# A minibinder against UPF0102 protein DEB73_01875

The binder covered a surface formed by the target's N-terminal helix and a neighbouring β-strand near its C-terminus. The target was UPF0102 protein DEB73_01875 from Candidatus Magasanikbacteria, or possibly one domain of it. All structures and binding outcomes here were computed, and none was measured in an assay.

Target sequence: MNNRQLGQYGEKIAAQFLERRDFNIVFRNFQTRWGEIDLVAEKAGRLHFVEVKTRSGIDYGAGEEAIGRLKQQRLLGAAKMYIAKFQPSEKFYQIDSISLLLNKVQKTAKIRYLENIVSEG

Starting 90-residue binder: MKVTVDEPDATVSITTVKDDDGNDLAQARIRFKKTGDVTVTVEPNGDPSDAITIPLEVDEPGQEVTITVDPDNPNEITLQGSALDPLFKL

Structure prediction before any mutation:
Amino acid sequence: MNNRQLGQYGEKIAAQFLERRDFNIVFRNFQTRWGEIDLVAEKAGRLHFVEVKTRSGIDYGAGEEAIGRLKQQRLLGAAKMYIAKFQPSEKFYQIDSISLLLNKVQKTAKIRYLENIVSEG
Amino acid sequence: MKVTVDEPDATVSITTVKDDDGNDLAQARIRFKKTGDVTVTVEPNGDPSDAITIPLEVDEPGQEVTITVDPDNPNEITLQGSALDPLFKL
Repeated sequence: MNNRQLGQYGEKIAAQFLERRDFNIVFRNFQTRWGEIDLVAEKAGRLHFVEVKTRSGIDYGAGEEAIGRLKQQRLLGAAKMYIAKFQPSEKFYQIDSISLLLNKVQKTAKIRYLENIVSEG
Repeated sequence: MKVTVDEPDATVSITTVKDDDGNDLAQARIRFKKTGDVTVTVEPNGDPSDAITIPLEVDEPGQEVTITVDPDNPNEITLQGSALDPLFKL
């Protein structure tokens, strides 16, 4: 499976994860000059901007704790551009991640959902 | 933990295992008897609202996947086994 196919696989898992939890997916692959949002979902008056991450190799979970300020700013900027463009009725939003992490040494796959990965609150 | 598989001949066994700190983890071992696309649904605490749906491609009969979950952290699951081989064939 090449990187494009692996990314599509991860997005399928993420979409189904959200739908099983009664999220309504309202947008997919929102592109901006700052960055992109993989999934935009709503539940209970809250808007979730979801980054879908597919990683392979020797990155053992700790890589996401080291997400630089630039990537956090890009996610936040893209989320704010979505809000400005569509003026959604939801009053609250957050930025989450769903990741598919492949460890080629141990031959394991890990699926993880992390809430509020950008610390603006 | 509850696990369902859309292949009717697949076998599923569920056990409790210990992590390195002695905490109980739920583990399911699934053996597939047919090739093709299958869907595995994992309910870490037996609650459909926490289900995680995993599409797999079985490319050899007898391939297996083992799924491990900490019931206190149902937002994370770990998979291992030969049924993952297509994911690693990049």

Each mutant was made from the running best and compared with it. Edited residues belong to the binder, and the residues they touch belong to the target.

## The target helix and the binder strand beside it

The first edit, p.Thr53Asp, replaced a threonine that rested against the target's Gln16. The mutant was predicted to bind more strongly than the starting design and became the running best. Asp53 kept that contact and formed a salt bridge with the target's Arg20, which binder Ala51 now also touched. Pairing a carboxylate with this arginine probably explained the gain.

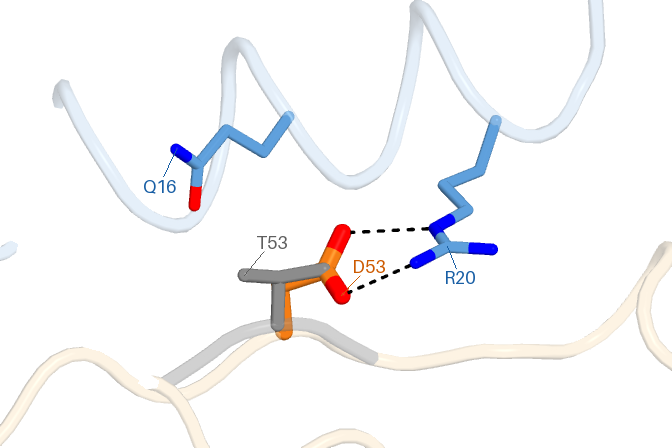
The p.Thr53Asp edit beside target Gln16 and Arg20, with the old side chain gray, the new one orange and target residues blue. Dashes in these pictures mark polar contacts in a single prediction; only those that persist from model to model count as bonds in the text.

In p.Ile52Val/p.Pro86Phe, the isoleucine had lain against target Phe17, and the proline had only grazed Met1. With both edits in place, predicted binding rose, and they were carried forward. Val52 touched Phe17 and Ile111, while Phe86 lay against Met1 and Tyr9. The ring plausibly covered nonpolar surface that proline could not reach, although neither edit was tested alone.

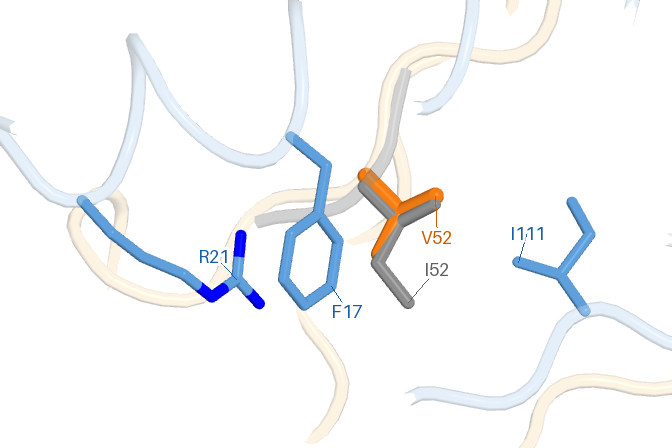
The p.Ile52Val edit with target Phe17, Arg21 and Ile111.

## The target strand and the flanking loops

Before p.Gln80Lys, the glutamine touched target Thr108 and hydrogen-bonded to the backbone of Gln106. This mutant was expected to grip the target about the same, so the running best stood. Lysine kept only the Thr108 contact, suggesting that the hydrogen bond contributed little.

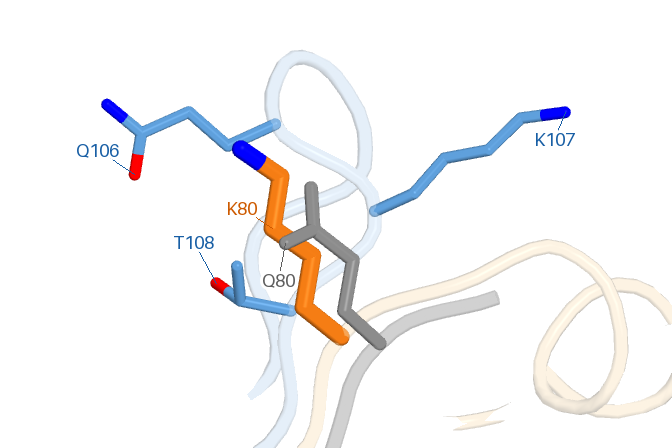
The p.Gln80Lys edit with target Gln106, Lys107 and Thr108.

The edit p.Asp50Glu lengthened a loop residue that made a backbone hydrogen bond to target Arg21. Its predicted effect was neither stronger nor weaker binding, and it was set aside. Glu50 made the same bond, which presumably did not depend on side-chain length.

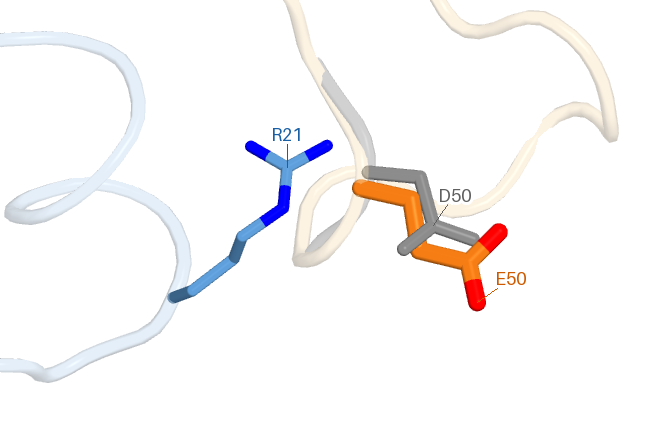
The p.Asp50Glu edit beside target Arg21.

In p.Ile77Val/p.Thr78Phe, the isoleucine had paired backbone to backbone with target Ile111, and the threonine had brushed Ala109 and Lys110. The model suggested binding about as strong as that of the running best, which stayed. Val77 preserved the pairing and Phe78 reached Thr108, but binder Val52 and Ile54 lost touch with Ile111. These changes may have cancelled out.

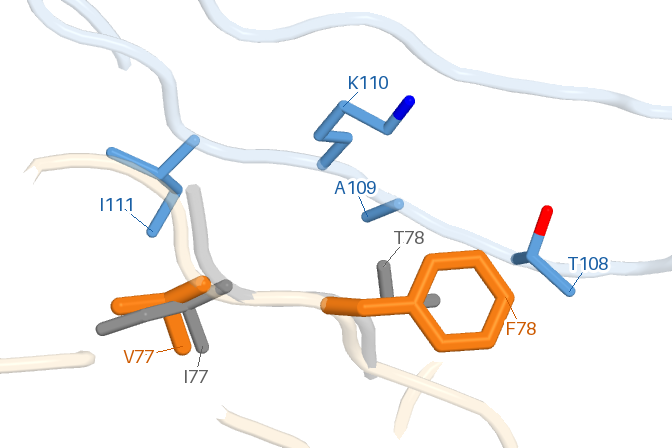
The p.Ile77Val/p.Thr78Phe edits with target Thr108, Ala109, Lys110 and Ile111.

The mutant p.Gln80Glu/p.Leu87Ile altered the glutamine at target Gln106 and Thr108, and a leucine nestled against Met1, Tyr9 and Leu102. Computed binding stayed level, and neither edit was kept. Glu80 only skimmed Lys107 and Thr108. Ile87 no longer leaned on Met1 but retained a backbone bond to it and the other contacts, so a similar aliphatic side chain apparently sufficed.

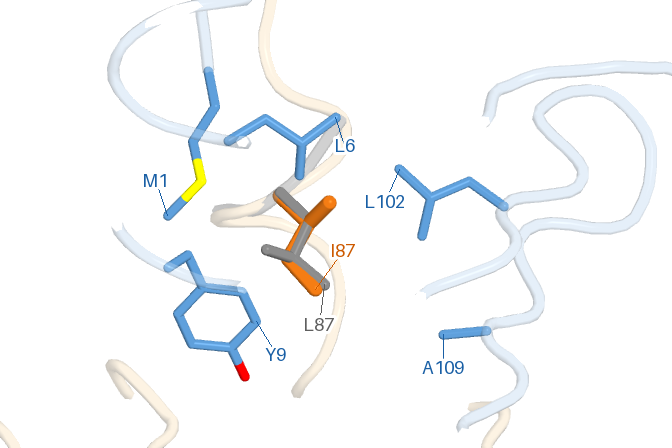
The p.Leu87Ile edit among target Met1, Leu6, Tyr9, Leu102 and Ala109.

## Around Arg20 and the target's N-terminus

In p.Ala51Gln/p.Asp53Lys, the alanine had touched target Arg20 and made a backbone bond to Arg21, while the aspartate had met Gln16 and Arg20. This binder was predicted to grip worse and was dropped. Gln51 added a hydrogen bond to Arg20, but Lys53 hardly reached Ile13 and Gln16. Trading the salt bridge for a positive charge near arginine was a likely cost, though the glutamine may have contributed.

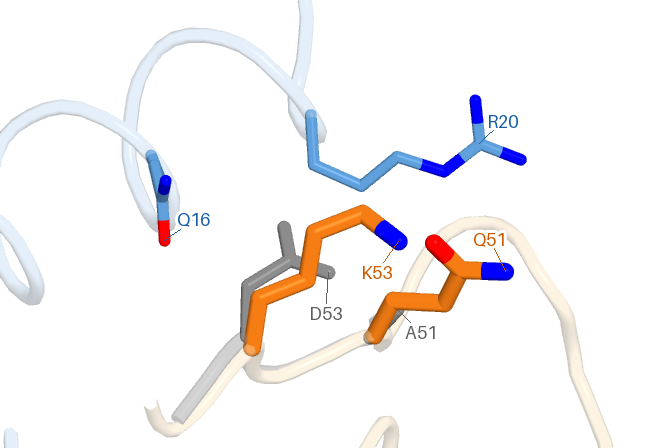
The p.Ala51Gln/p.Asp53Lys edits with target Gln16 and Arg20.

The edits p.Pro48Arg/p.Ile54Met replaced a proline at the fringe of target Arg20 and an isoleucine against Ile111. The expected effect was no real change in binding, leaving the running best in place. Arg48 brought a like charge near Arg20, and Met54 reached Ile13 as well as Ile111. Either the effects offset each other or both were small.

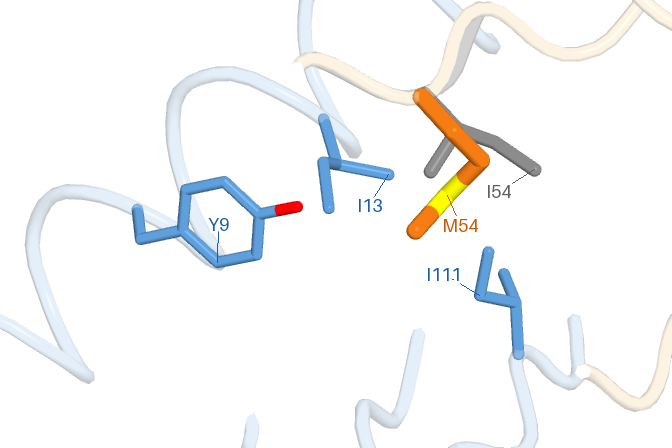
The p.Ile54Met edit with target Tyr9, Ile13 and Ile111.

In p.Phe86Val/p.Phe88Tyr, the first ring had covered target Met1 and Tyr9, and the second had touched Leu102, Asn103, Lys104 and Lys107. The mutant seemed, in the model, to bind less strongly and was discarded. Val86 made no lasting contact, and binder Leu87 lost its backbone bond to Met1. Tyr88 gained hydrogen bonds to the backbone of Lys107 and Thr108. Losing the ring at 86 was a plausible cause, but it was not isolated.

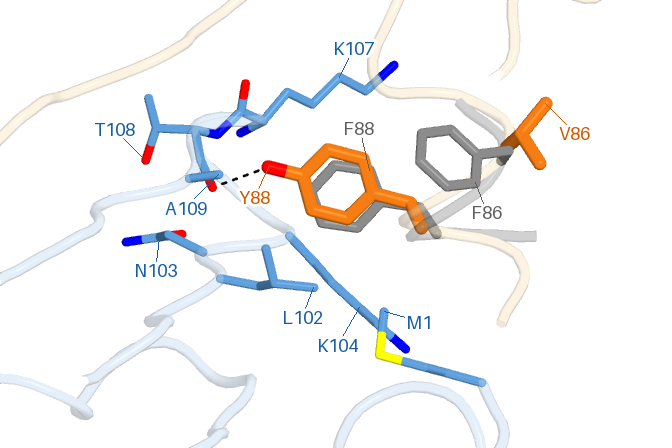
The p.Phe86Val/p.Phe88Tyr edits with target Met1, Leu102, Asn103, Lys104, Lys107, Thr108 and Ala109.

## Between the target's helix and strand

The mutant p.Asp53His/p.Leu79Val changed the aspartate bridged to target Arg20 and a leucine that paired with Ala109 and rested on Ala109 and Ile111. Predicted binding fell sharply, and the running best stood. His53 touched Gln16 and Arg20 without a salt bridge, and the shorter Val79 kept only the backbone pairing. Lost charge pairing and lost nonpolar contact could both have mattered.

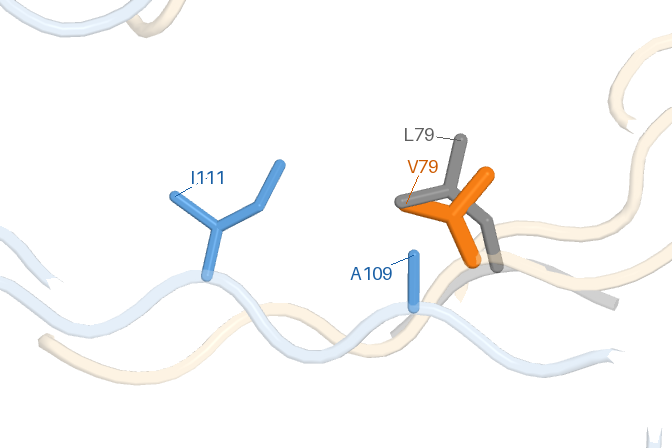
The p.Leu79Val edit with target Ala109 and Ile111.

In p.Lys33Glu/p.Asp53Thr/p.Leu56Phe/p.Leu79Pro, Lys33 had made no stable contact and Leu56 had grazed target Tyr9, while Asp53 and Leu79 sat as before. This binder was predicted to grip far worse and was dropped. It could not be placed reliably on the target. Proline lacks the amide hydrogen used in strand pairing and threonine cannot form a salt bridge, but no single edit could be blamed.

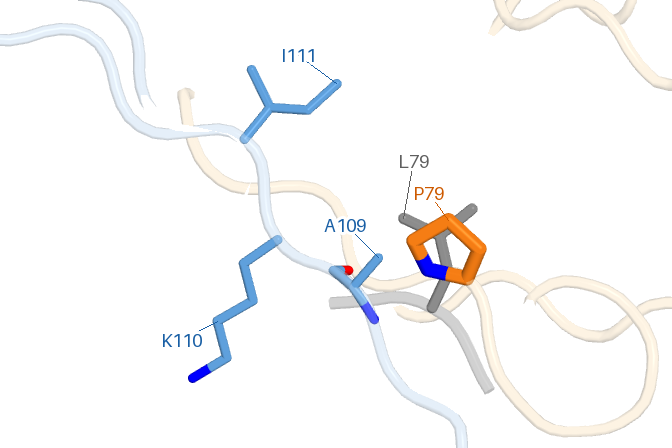
The p.Leu79Pro edit with target Ala109, Lys110 and Ile111.

The edits p.Gln80Glu/p.Phe86Trp revisited the glutamine at target Gln106 and Thr108 and the ring on Met1 and Tyr9. The computed effect on binding was about neutral, and neither was kept. Glu80 again made only glancing contact, while Trp86 lay on Tyr9 alone. An aromatic ring against Tyr9 may have been enough.

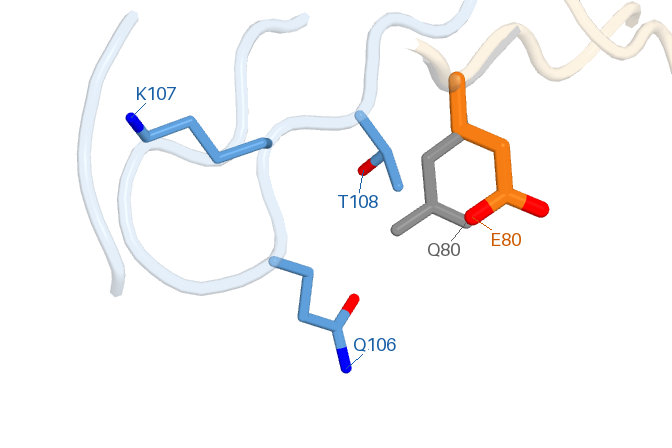
The p.Gln80Glu edit with target Gln106, Lys107 and Thr108.

In p.Asp50Glu/p.Glu57Lys/p.Ile77Val/p.Thr78Phe, Asp50 had bonded to target Arg21, Glu57 had lacked a stable partner, Ile77 had paired with Ile111, and Thr78 had brushed Ala109 and Lys110. The mutant was predicted to bind more strongly and became the running best. Glu50 and Val77 kept their backbone bonds, and Phe78 touched Thr108. Binder Pro74 and Gly81 gained backbone bonds to target Arg21 and Lys107, respectively. The edits at 50, 77 and 78 had been neutral earlier, and Lys57 had no stable partner either, so the contacts did not clearly explain the gain.

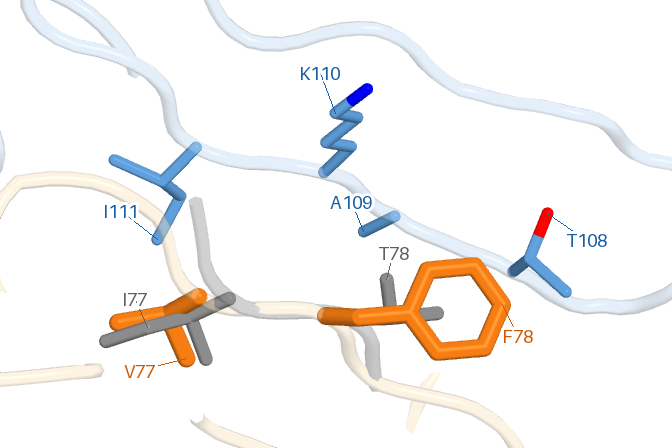
The p.Ile77Val/p.Thr78Phe edits along target Thr108, Ala109, Lys110 and Ile111.

## The two ends of the interface

The mutant p.Glu50Tyr/p.Glu76Ile/p.Leu87Phe/p.Phe88Met altered the residue at target Arg21, a glutamate bridged to Lys110 and Arg112, and the nonpolar pair around Leu102. Predicted binding fell steeply, and the mutant was discarded. No trustworthy bound structure emerged. Removing the glutamate's charge pairing and reshaping the nonpolar contacts were both possible causes.

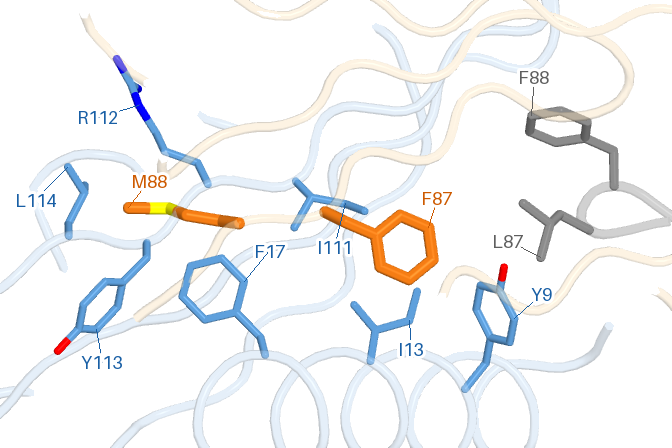
The p.Leu87Phe/p.Phe88Met edits, with the mutant laid onto the earlier design's pose and target Tyr9, Ile13, Phe17, Ile111, Arg112, Tyr113 and Leu114 drawn.

In p.Asp53Ser/p.Asn75Tyr, the aspartate had bridged to target Arg20, and the asparagine had touched Tyr113 and paired with its backbone. This binder was expected to grip far worse and was dropped. Ser53 hydrogen-bonded to Arg20, and Tyr75 added contact with Phe17. A neutral hydrogen bond was probably a poor substitute for the salt bridge, although the tyrosine may also have hurt.

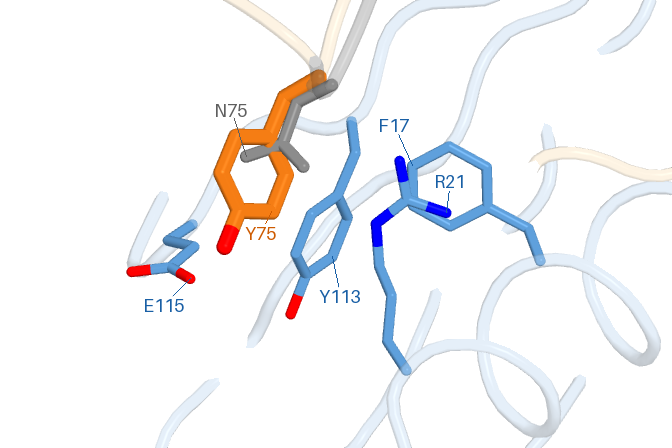
The p.Asn75Tyr edit with target Phe17, Arg21, Tyr113 and Glu115.

The edits p.Glu50Tyr/p.Leu84Phe replaced the glutamate at target Arg21 and a leucine against Thr108. The predicted effect was much weaker binding, so the running best stood. Tyr50 kept the backbone bond and leaned on Arg21, while Phe84 touched Ala109 instead of Thr108. The contacts did not account for so large a loss.

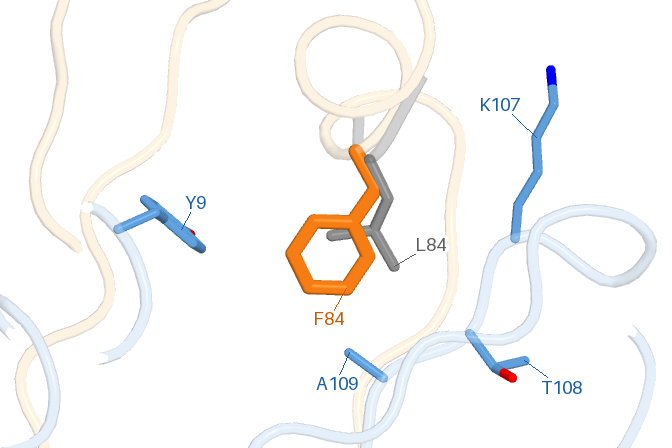
The p.Leu84Phe edit with target Tyr9, Lys107, Thr108 and Ala109.

The edit p.Ala51Leu enlarged the alanine beside target Arg20 and Arg21. This mutant seemed, by prediction, to bind less strongly and was not kept. Leu51 retained the same contacts, but binder Pro74 lost its bond to Arg21 and binder Glu76 its salt bridge to Lys110. Extra bulk may have shifted the binder, which would also fit the earlier Gln51 result.

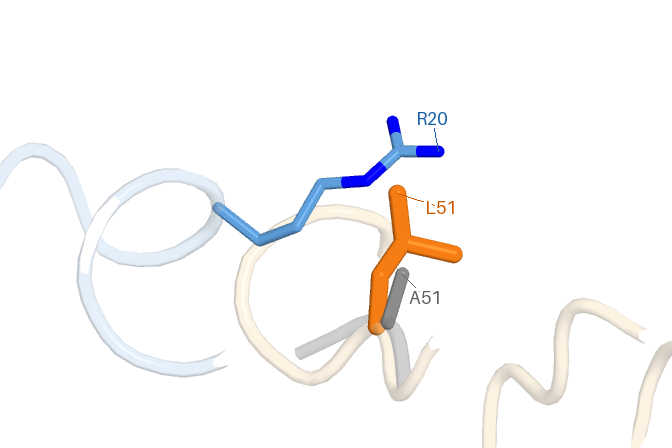
The p.Ala51Leu edit beside target Arg20.

In p.Glu7Asp/p.Glu50Gln, Glu7 had made no stable contact and Glu50 had bonded to target Arg21. Computed binding stayed level, and the running best was unchanged. Asp7 also lacked a partner, and Gln50 kept the backbone bond, suggesting that position 50 did not need a charge.

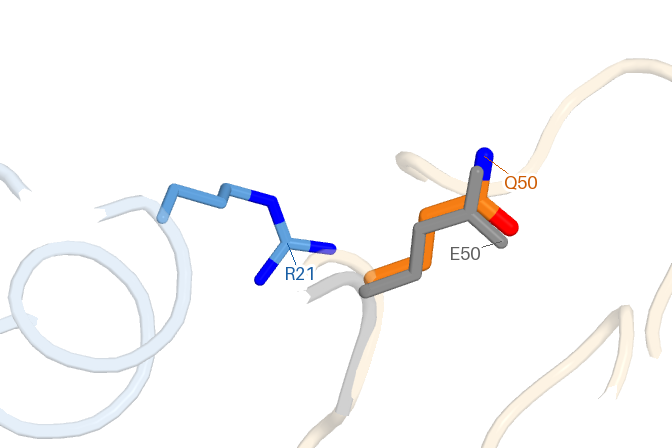
The p.Glu50Gln edit beside target Arg21.

## The whole interface

The overall best design carried p.Asp50Glu/p.Ile52Val/p.Thr53Asp/p.Glu57Lys/p.Ile77Val/p.Thr78Phe/p.Pro86Phe. It was predicted to bind far better than the starting design, and its interface was modelled with confidence.

Final sequence: MKVTVDEPDATVSITTVKDDDGNDLAQARIRFKKTGDVTVTVEPNGDPSEAVDIPLKVDEPGQEVTITVDPDNPNEVFLQGSALDFLFKL

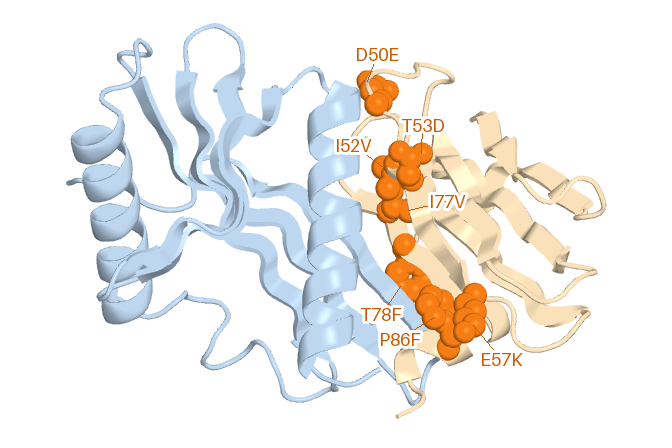
The final complex, with the target pale blue, the binder pale orange and side chains that differ from the start as orange spheres.

The predictions favored a binder whose backbone at 75, 77, 79 and 81 paired with the target strand from Tyr113 to Lys107. The best-supported side-chain choice was aspartate at binder position 53, facing target Arg20, as every mutant that gave it up fared worse. Binder Glu76 and Asp85 also met positive target residues, though their contributions were never isolated.

Among nonpolar contacts, the predictions favored leucine at binder 79 against target Ala109 and Ile111, an aromatic ring at 86 against Tyr9, and leucine or isoleucine at 87 beside Phe88, near target Leu102. Binder positions 50 and 80 accepted several polar side chains. The predictions argued against enlarging binder Ala51 and, on evidence from combined edits only, against valine or proline at 79, valine at 86, and aromatic rings at 50, 75 or 84.